Mutations in a nanobody designed against TATA-box-binding protein

The target is the TATA-box-binding protein of a Euryarchaeota archaeon.

Target sequence: MSDEGLKSENGEMLAEFSLGKAVLLELANERFNDINLDNNINALRIDAKRHECRIILFSNGKGIVLGQKSRKVIELAVSYWKNLLEKEGTLA

Starting nanobody, numbered sequentially along the chain rather than by an antibody scheme: EVQLQESGGGLVQAGGSLRLSCAASGSSISNYDAGWYRQAPGKQREVVAVISYDGSTYYVDSVKGRFTISRDNAKNTVYLQMNSLKPEDTAVYYCNVWKYYGKITSEWGKGTLVTVSS

Computed backbone of the complex, before any changes:
């Protein structure tokens, strides 16, 4: 995880990331209440409540994190969701 | 319930500029994230720009430095300023807003066509 985010005036930043694996979008949507599949953009919208941020995750495994102020917390959020998605067999 | 209406699309020559507007009605979108997406013929809809409710922005690499997403919460409107337009920018542009409230709430506009001629 090495993406740079742009800070907002509240100190929040938007960060890019890659899981390095494709995402089985329909399966992930079925497994997680905090996930909503948007077929219009082939992406998941994730309410990452634990880390107080929001994630858009595309089928190719790339994504963006919105609404977090700390790069360290962003990295934890991505790692947390990567592990959950792997555990449920939703990464290819 | 939020309804979205895009405007500002049209025909423009390469190098030109357009400003797209996405007017929301029904409810305030001040606590929604918003974005602009585009779909060229035969392609899937792709992200162009995103703006969070607190104002932070994201742009896909192909538009960085040329496009600017902004919002005016007093007018309940999201904008996309498109400068230095290229034929490759030709697409239908869609506005989308979303927020979390128990579950994800998401609304899409109907789209506005942008055609960039060489």
């Amino acid at each position: 995880m090495s993406d740079e985010g742009l800070k907002s005036e509240n100190g929040e930043m938007l960060a890019e990331f890659s899981l390095g694996k494709a995402v089985l979008l329909e399966l992930a949507n079925e497994r997680f209440n905090d996930i909503n599949l948007d077929n219009n953009i082939n992406a998941l919208r994730i309410d990452a409540k634990r880390h107080e941020c929001r994630i858009i995750l595309f089928s190719n495994g790339k994504g963006i994190v919105l609404g977090q102020k700390s790069r360290k917390v962003i990295e934890l959020a991505v790692s947390y969701w990567k592990n959950l998605l792997e555990k449920e067999g939703t990464l290819a | 319930e939020v309804q979205l209406q895009e405007s500002g699309g049209g025909l423009v020559q390469a190098g030109g500029s357009l400003r797209l507007s996405c007017a929301a009605s029904g409810s305030s979108i001040s606590n929604y994230d918003a974005g602009w997406y585009r779909q060229a013929p035969g392609k899937q809809r792709e992200v162009v720009a995103v703006i969070s409710y607190d104002g932070s922005t994201y742009y896909v690499d192909s538009v960085k430095g040329r496009f600017t997403i902004s919002r005016d919460n007093a007018k309940n409107t999201v904008y996309l300023q498109m400068n230095s337009l290229k034929p490759e920018d030709t697409a239908v542009y869609y506005c989308n807003v979303w927020k979390y409230y128990g579950k994800i709430t998401s609304e899409w506009g109907k789209g506005t066509l942008v055609t960039v001629s060489s």

All structures and binding outcomes described here come from computer prediction, and none has been measured.

What happens when the binder's CDR3 takes the mutation Ile104Tyr? Predicted affinity increases. Isoleucine rests against the target's Asn36 and Arg45, and tyrosine keeps the same partners. The gain may come from a closer fit, since a broad aromatic ring is well suited to lying along an arginine side chain. Tyr104 becomes part of the parent sequence, the design against which the next mutant is compared.

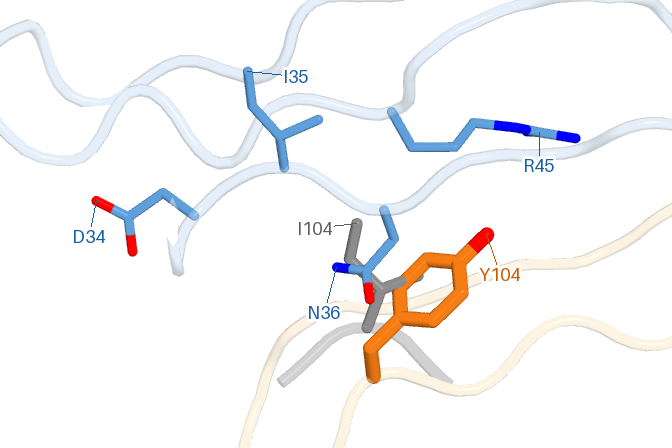
Ile104Tyr is shown near the target's Asn36 and Arg45, with the old side chain gray, the new one orange and target residues blue. Only one of the repeated predictions is pictured each time, with dashes for its possible hydrogen bonds; only those that persist from model to model count as bonds in the text.

How does Asp54Lys, in CDR2, fare? It outperforms the parent sequence in silico and is kept. The aspartate has no stable partner in the parent, and the lysine only grazes the target's Asn10 and Glu12. However, the binder's nearby Ser52 and Ser56 both gain hydrogen bonds to that glutamate. Removing a negative charge from this neighborhood plausibly lets the loop settle against the acidic side chain.

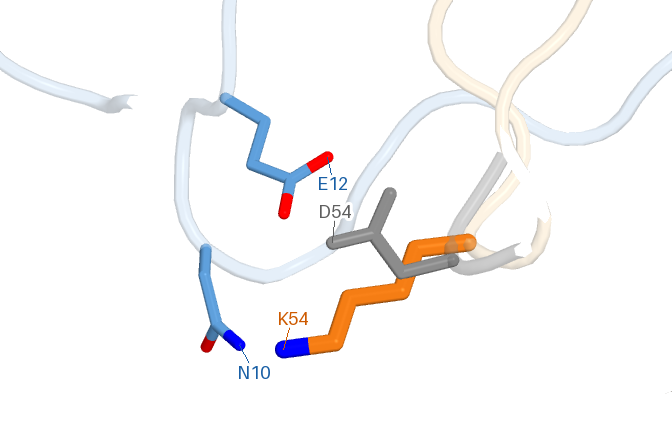
Asp54Lys is shown with the target's Asn10 and Glu12.

What does Ser106Asn do in CDR3? It raises predicted affinity and is carried forward. Serine makes only glancing contact with the target's Asp38 and Arg45, whereas the longer asparagine hydrogen-bonds to the first and leans on the second. A neutral amide probably suits a spot between opposite charges. Other contacts shift as well: the binder's Lys54 settles against the target's Asn10, and its Tyr100 trades a backbone hydrogen bond at the target's Ile46 for one at Asp34.

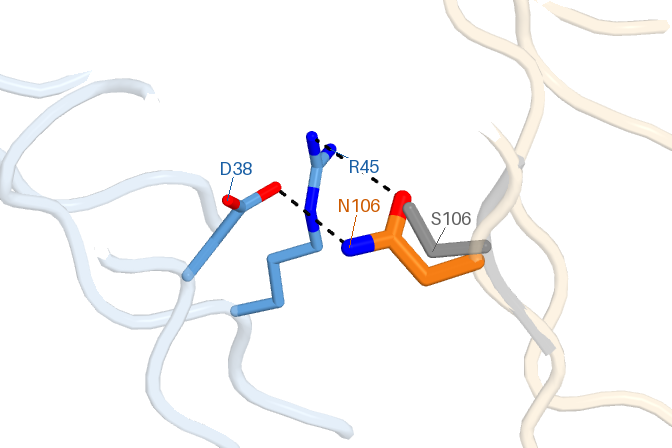
Ser106Asn is shown with the target's Asp38 and Arg45.

What follows from Tyr104His, which puts a different ring at this CDR3 position? Predicted affinity decreases sharply, so tyrosine stays. Histidine forms a hydrogen bond to the target's Asn36 but gives up the tyrosine's snug contact with both Asn36 and Arg45. The binder's Tyr100 also loses its bond to the backbone of the target's Asp34. A smaller, more polar ring appears to be a poor substitute for the surface that tyrosine provides.

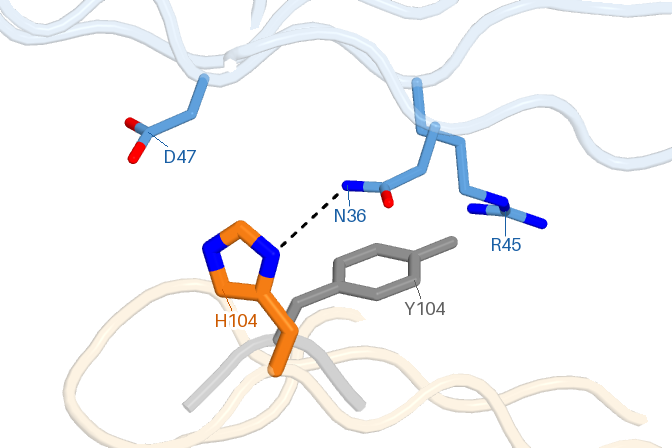
Tyr104His is shown with the target's Asn36, Arg45 and Asp47.

How does the CDR2 mutant Ser52Tyr compare with the parent sequence? It underperforms by a wide margin in silico and is dropped. Serine hydrogen-bonds to the target's Glu12, while tyrosine instead lies against the target's Arg54, Leu66 and Gly67. Far away in CDR3, the binder's Tyr104 loses contact with the target's Arg45. The bulky ring seems to shift the binder's seating, at a cost that its new contacts do not repay.

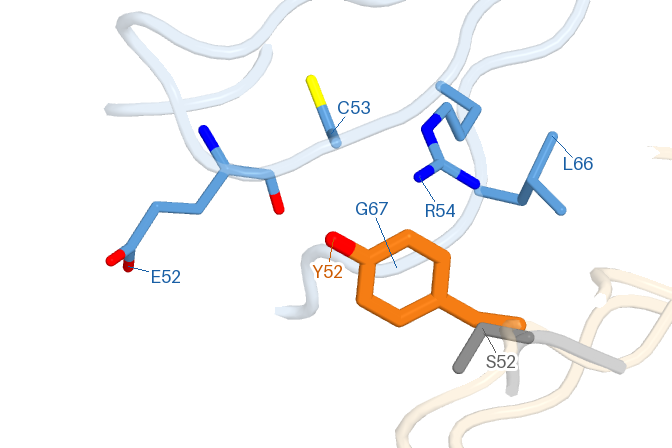
Ser52Tyr is shown with the target's Arg54, Leu66 and Gly67, with the old binder laid onto the new pose.

What is the effect of an acidic side chain in CDR3, as in Tyr104Glu? The result is a large fall in predicted affinity, and the parent sequence stands. Glutamate still touches the target's Asn36, but it loses the contact with Arg45 and forms no salt bridge to it. Together with the histidine mutant, this suggests that the position needs a sizable, mostly nonpolar surface more than a complementary charge.

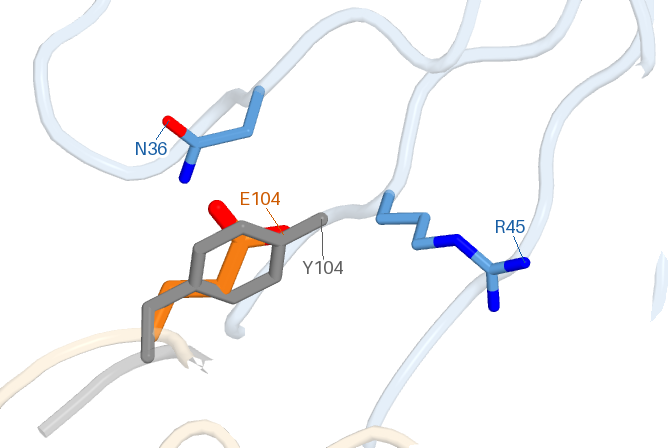
Tyr104Glu is shown with the target's Asn36 and Arg45.

What happens when Tyr101Gly removes a CDR3 side chain altogether? Predicted affinity is essentially unchanged, and the mutation is not adopted. Neither residue makes lasting contact with the target, which probably explains why so large a chemical change matters so little. A residue can sit in a binding loop without contributing directly to the interface.

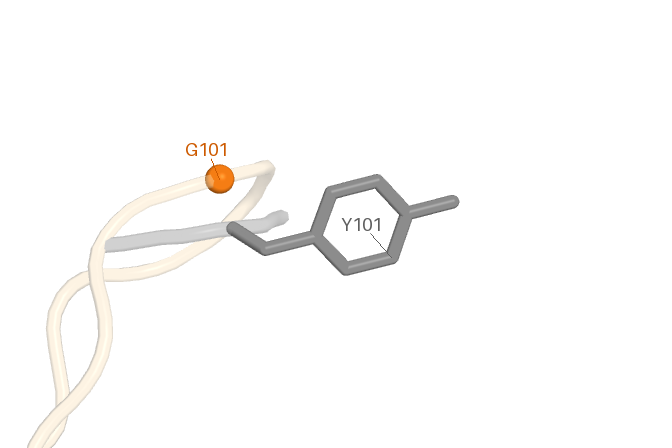
Tyr101Gly is shown with no target residue close enough to be drawn.

How does the double CDR3 mutant Asn96Tyr/Tyr104Ser perform? It falls far below the parent sequence in silico and is discarded. In the parent, Asn96 hydrogen-bonds to the target's Arg45, and Tyr104 lies against that arginine and Asn36. The mutant cannot be placed reliably on the target, so its contacts are unknown. Crowding at position 96 and lost surface at position 104 are both plausible causes, and this mutant cannot separate them.

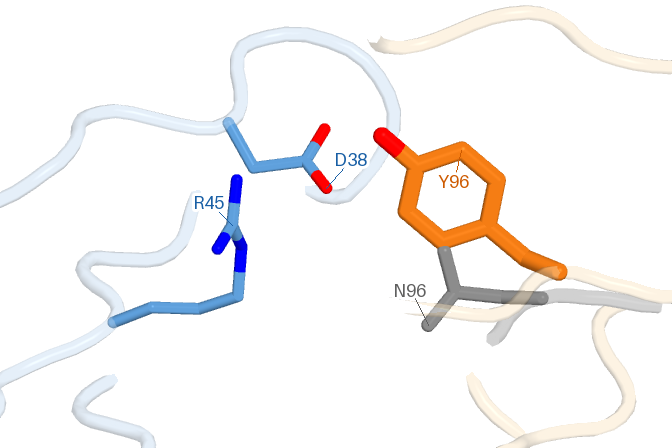
Asn96Tyr, one mutation of the pair, is shown with the target's Asp38 and Arg45.

What does Tyr59Lys do in CDR2? The mutant is level with the parent sequence in silico, and tyrosine is retained. Tyrosine only brushes the target's Glu4, and lysine finds no steady partner despite its opposite charge. The binder's neighboring Tyr58 gains a hydrogen bond to the target's Glu16, with no evident benefit. Position 59 appears too peripheral to matter much.

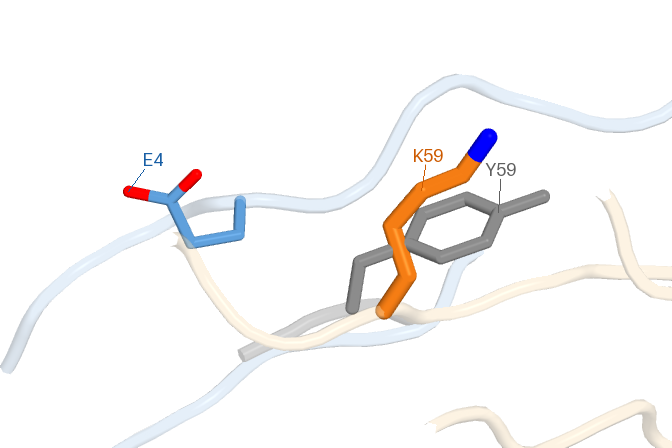
Tyr59Lys is shown with the target's Glu4.

What comes of Tyr58Leu/Tyr100Phe, with one mutation in CDR2 and one in CDR3? Predicted affinity increases, and both enter the parent sequence. Leucine keeps the tyrosine's contacts with the target's Leu14, Glu16 and Ile64, drops Glu4 and adds Ala15. An aliphatic side chain is a reasonable match for this largely hydrophobic patch.

At position 100, removing the hydroxyl goes with the loss of hydrogen bonds to the target's Asn36 and to the backbone of Asp34 and Arg45. The ring still lies on the target's Arg45, Ile46 and Asp47, and now reaches Arg54 too. This mutant alone cannot show which mutation is responsible for the gain.

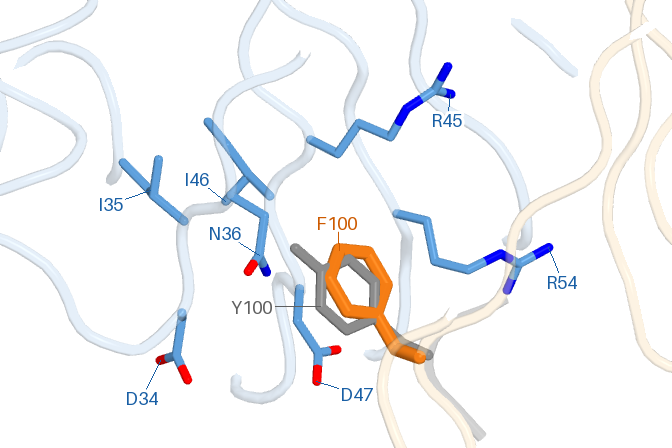
Tyr100Phe, one mutation of the pair, is shown with the target's Asp34, Asn36, Arg45, Ile46, Asp47 and Arg54.

How does Ser52Asn fare in CDR2? Predicted affinity decreases, so serine remains. Asparagine preserves the hydrogen bond to the target's Glu12 and adds contact with Leu14, and the binder's Lys54 gains a salt bridge to that glutamate. However, the binder's Ser56 loses its hold on the same residue. With tyrosine also unfavorable here, position 52 seems to need a small side chain that leaves its neighbors undisturbed.

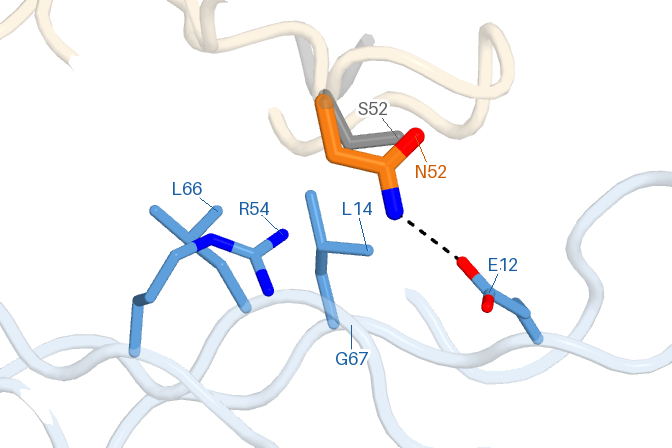
Ser52Asn is shown with the target's Glu12, Leu14, Arg54 and Leu66.

What happens when Phe100Tyr restores the hydroxyl in CDR3? Predicted affinity holds about steady, and the parent sequence keeps phenylalanine. Tyrosine hydrogen-bonds to the target's Asn36 and to the backbone of Asp34, Asn36 and Arg45, but it loses contact with Arg54. The new bonds may merely offset that loss and the cost of shedding water. Because the two rings perform alike, the earlier double mutant probably owes its gain to Tyr58Leu.

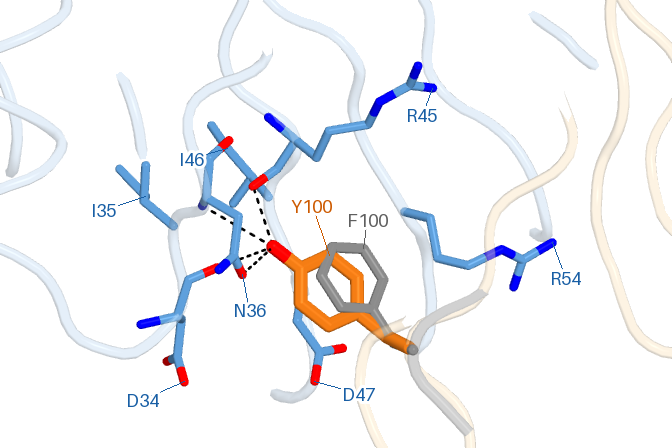
Phe100Tyr is shown with the target's Asp34, Asn36, Arg45, Ile46, Asp47 and Arg54.

What is the result of the CDR3 pair Phe100Leu/Asn106Asp? The mutant underperforms in silico and is set aside. Leucine still reaches the target's Asp47 and Arg54 but no longer covers Arg45 and Ile46. Aspartate replaces the asparagine's hydrogen bonds to the target's Asp38 and Arg45 with a salt bridge to the arginine, while bringing its negative charge close to Asp38. Lost ring surface, charge repulsion or both could account for the decline.

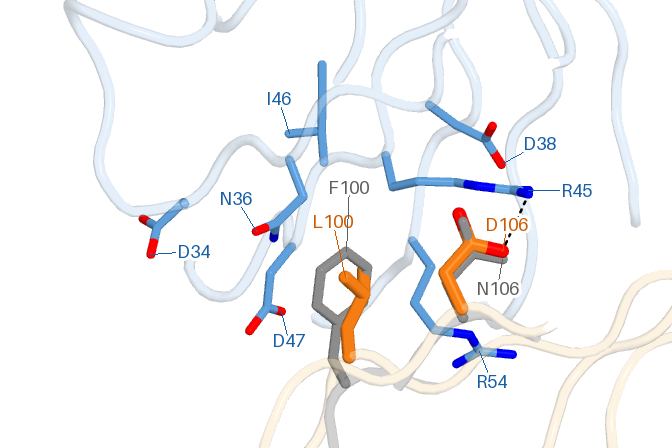
Phe100Leu/Asn106Asp is shown with the target's Asp38, Arg45, Ile46, Asp47 and Arg54.

What does Asn96Arg do at the base of CDR3? Predicted affinity drops steeply, and asparagine stays. In the parent sequence it hydrogen-bonds to the target's Arg45, while the mutant has no dependable modelled pose from which to read contacts. A long, positive side chain would probably crowd and repel that arginine. Bulk may likewise have contributed in the mutant with tyrosine here.

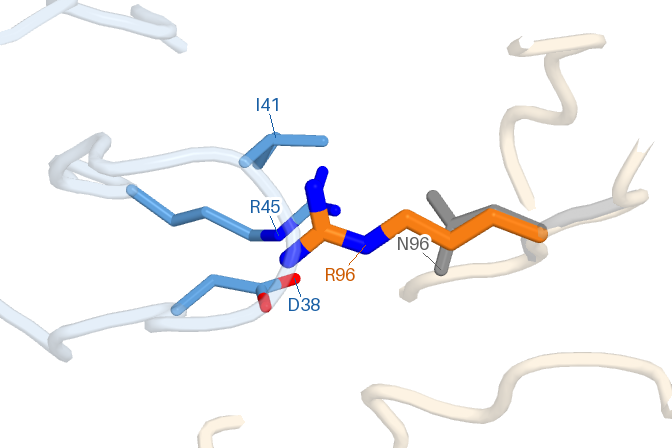
Asn96Arg is shown with the target's Asp38, Ile41 and Arg45, with the mutant laid onto the parent's pose.

How does Tyr53Asp, in CDR2, compare? It makes no appreciable difference to predicted affinity and is not carried forward. Tyrosine rests against the target's Arg54. Aspartate forms a salt bridge with that arginine but also sits near the target's negatively charged Glu12. The attraction may be cancelled by this repulsion and by the loss of the ring.

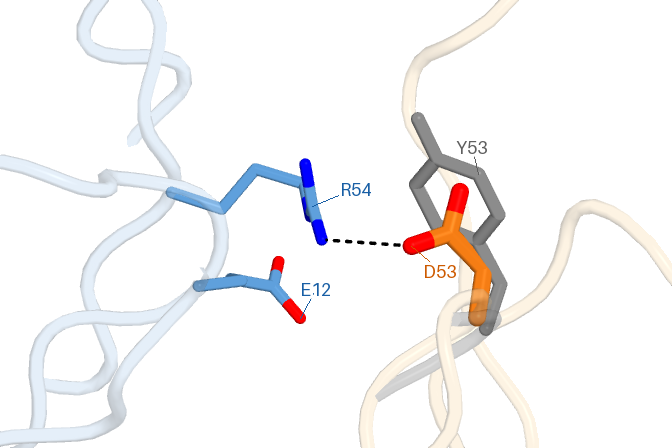
Tyr53Asp is shown with the target's Glu12 and Arg54.

What is the effect of Ser56His in CDR2? Predicted affinity decreases, and the parent sequence is kept. Serine hydrogen-bonds to the target's Ser8 and Glu12. Histidine touches both but bonds only to the glutamate, and the binder's Ser52 loses its own bond to that residue. The larger side chain appears to disrupt an arrangement in which two small serines share one carboxylate.

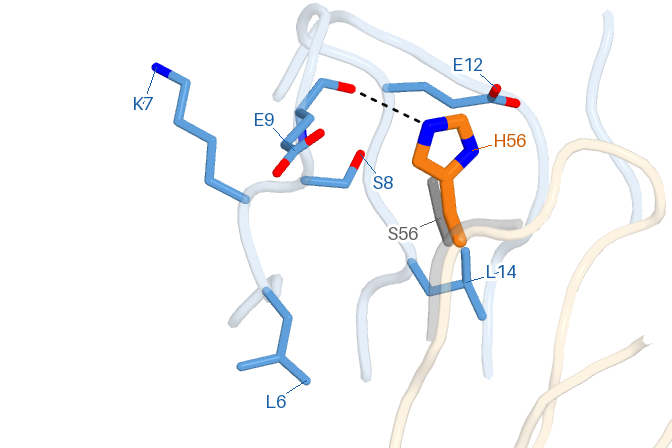
Ser56His is shown with the target's Ser8, Glu12 and Leu14.

The best design overall is Asp54Lys/Tyr58Leu/Tyr100Phe/Ile104Tyr/Ser106Asn. It far outperforms the starting nanobody in silico, and its interface is modelled with confidence.

Final sequence: EVQLQESGGGLVQAGGSLRLSCAASGSSISNYDAGWYRQAPGKQREVVAVISYKGSTLYVDSVKGRFTISRDNAKNTVYLQMNSLKPEDTAVYYCNVWKFYGKYTNEWGKGTLVTVSS

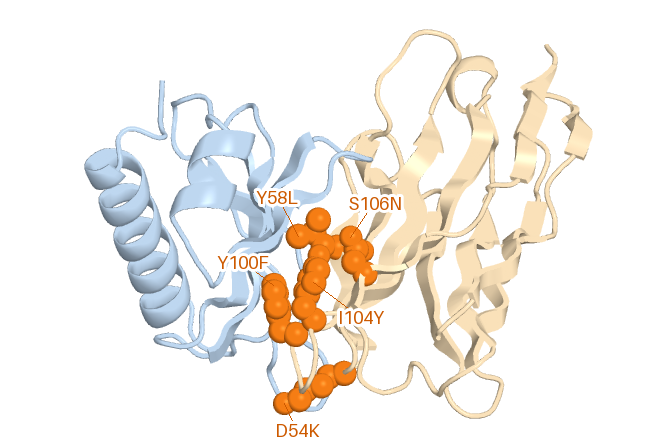
The whole final complex is shown with the target pale blue, the binder pale orange and the side chains that differ from the start as orange spheres.

For this target, the predictions favor a CDR3 that surrounds the target's Arg45 with aromatic and neutral polar side chains. That means tyrosine at binder position 104, phenylalanine or tyrosine at 100, and asparagine at 96 and 106. In CDR2, they favor small serines at 52 and 56 to bond with the target's Glu12, lysine over aspartate at 54, and probably leucine at 58 against the target's Leu14 and Ile64.

Other binder residues support the modelled interface but are never mutated. Trp98 spans the target's Arg45, Arg54, Ile56 and Leu66, Asp33 forms a salt bridge with the target's Arg54, and framework residues including Tyr37 and Trp108 cover the target's Ile41. Binder positions 53, 59 and 101 tolerate the changes tried.

The predictions argue against larger side chains at binder positions 52 and 56, histidine or glutamate at 104, and arginine, or perhaps any bulky residue, at 96. Leucine at 100 combined with aspartate at 106 is also disfavored. An added hydrogen bond or salt bridge is no guarantee of higher predicted affinity here, especially when it costs aromatic contact or places like charges together.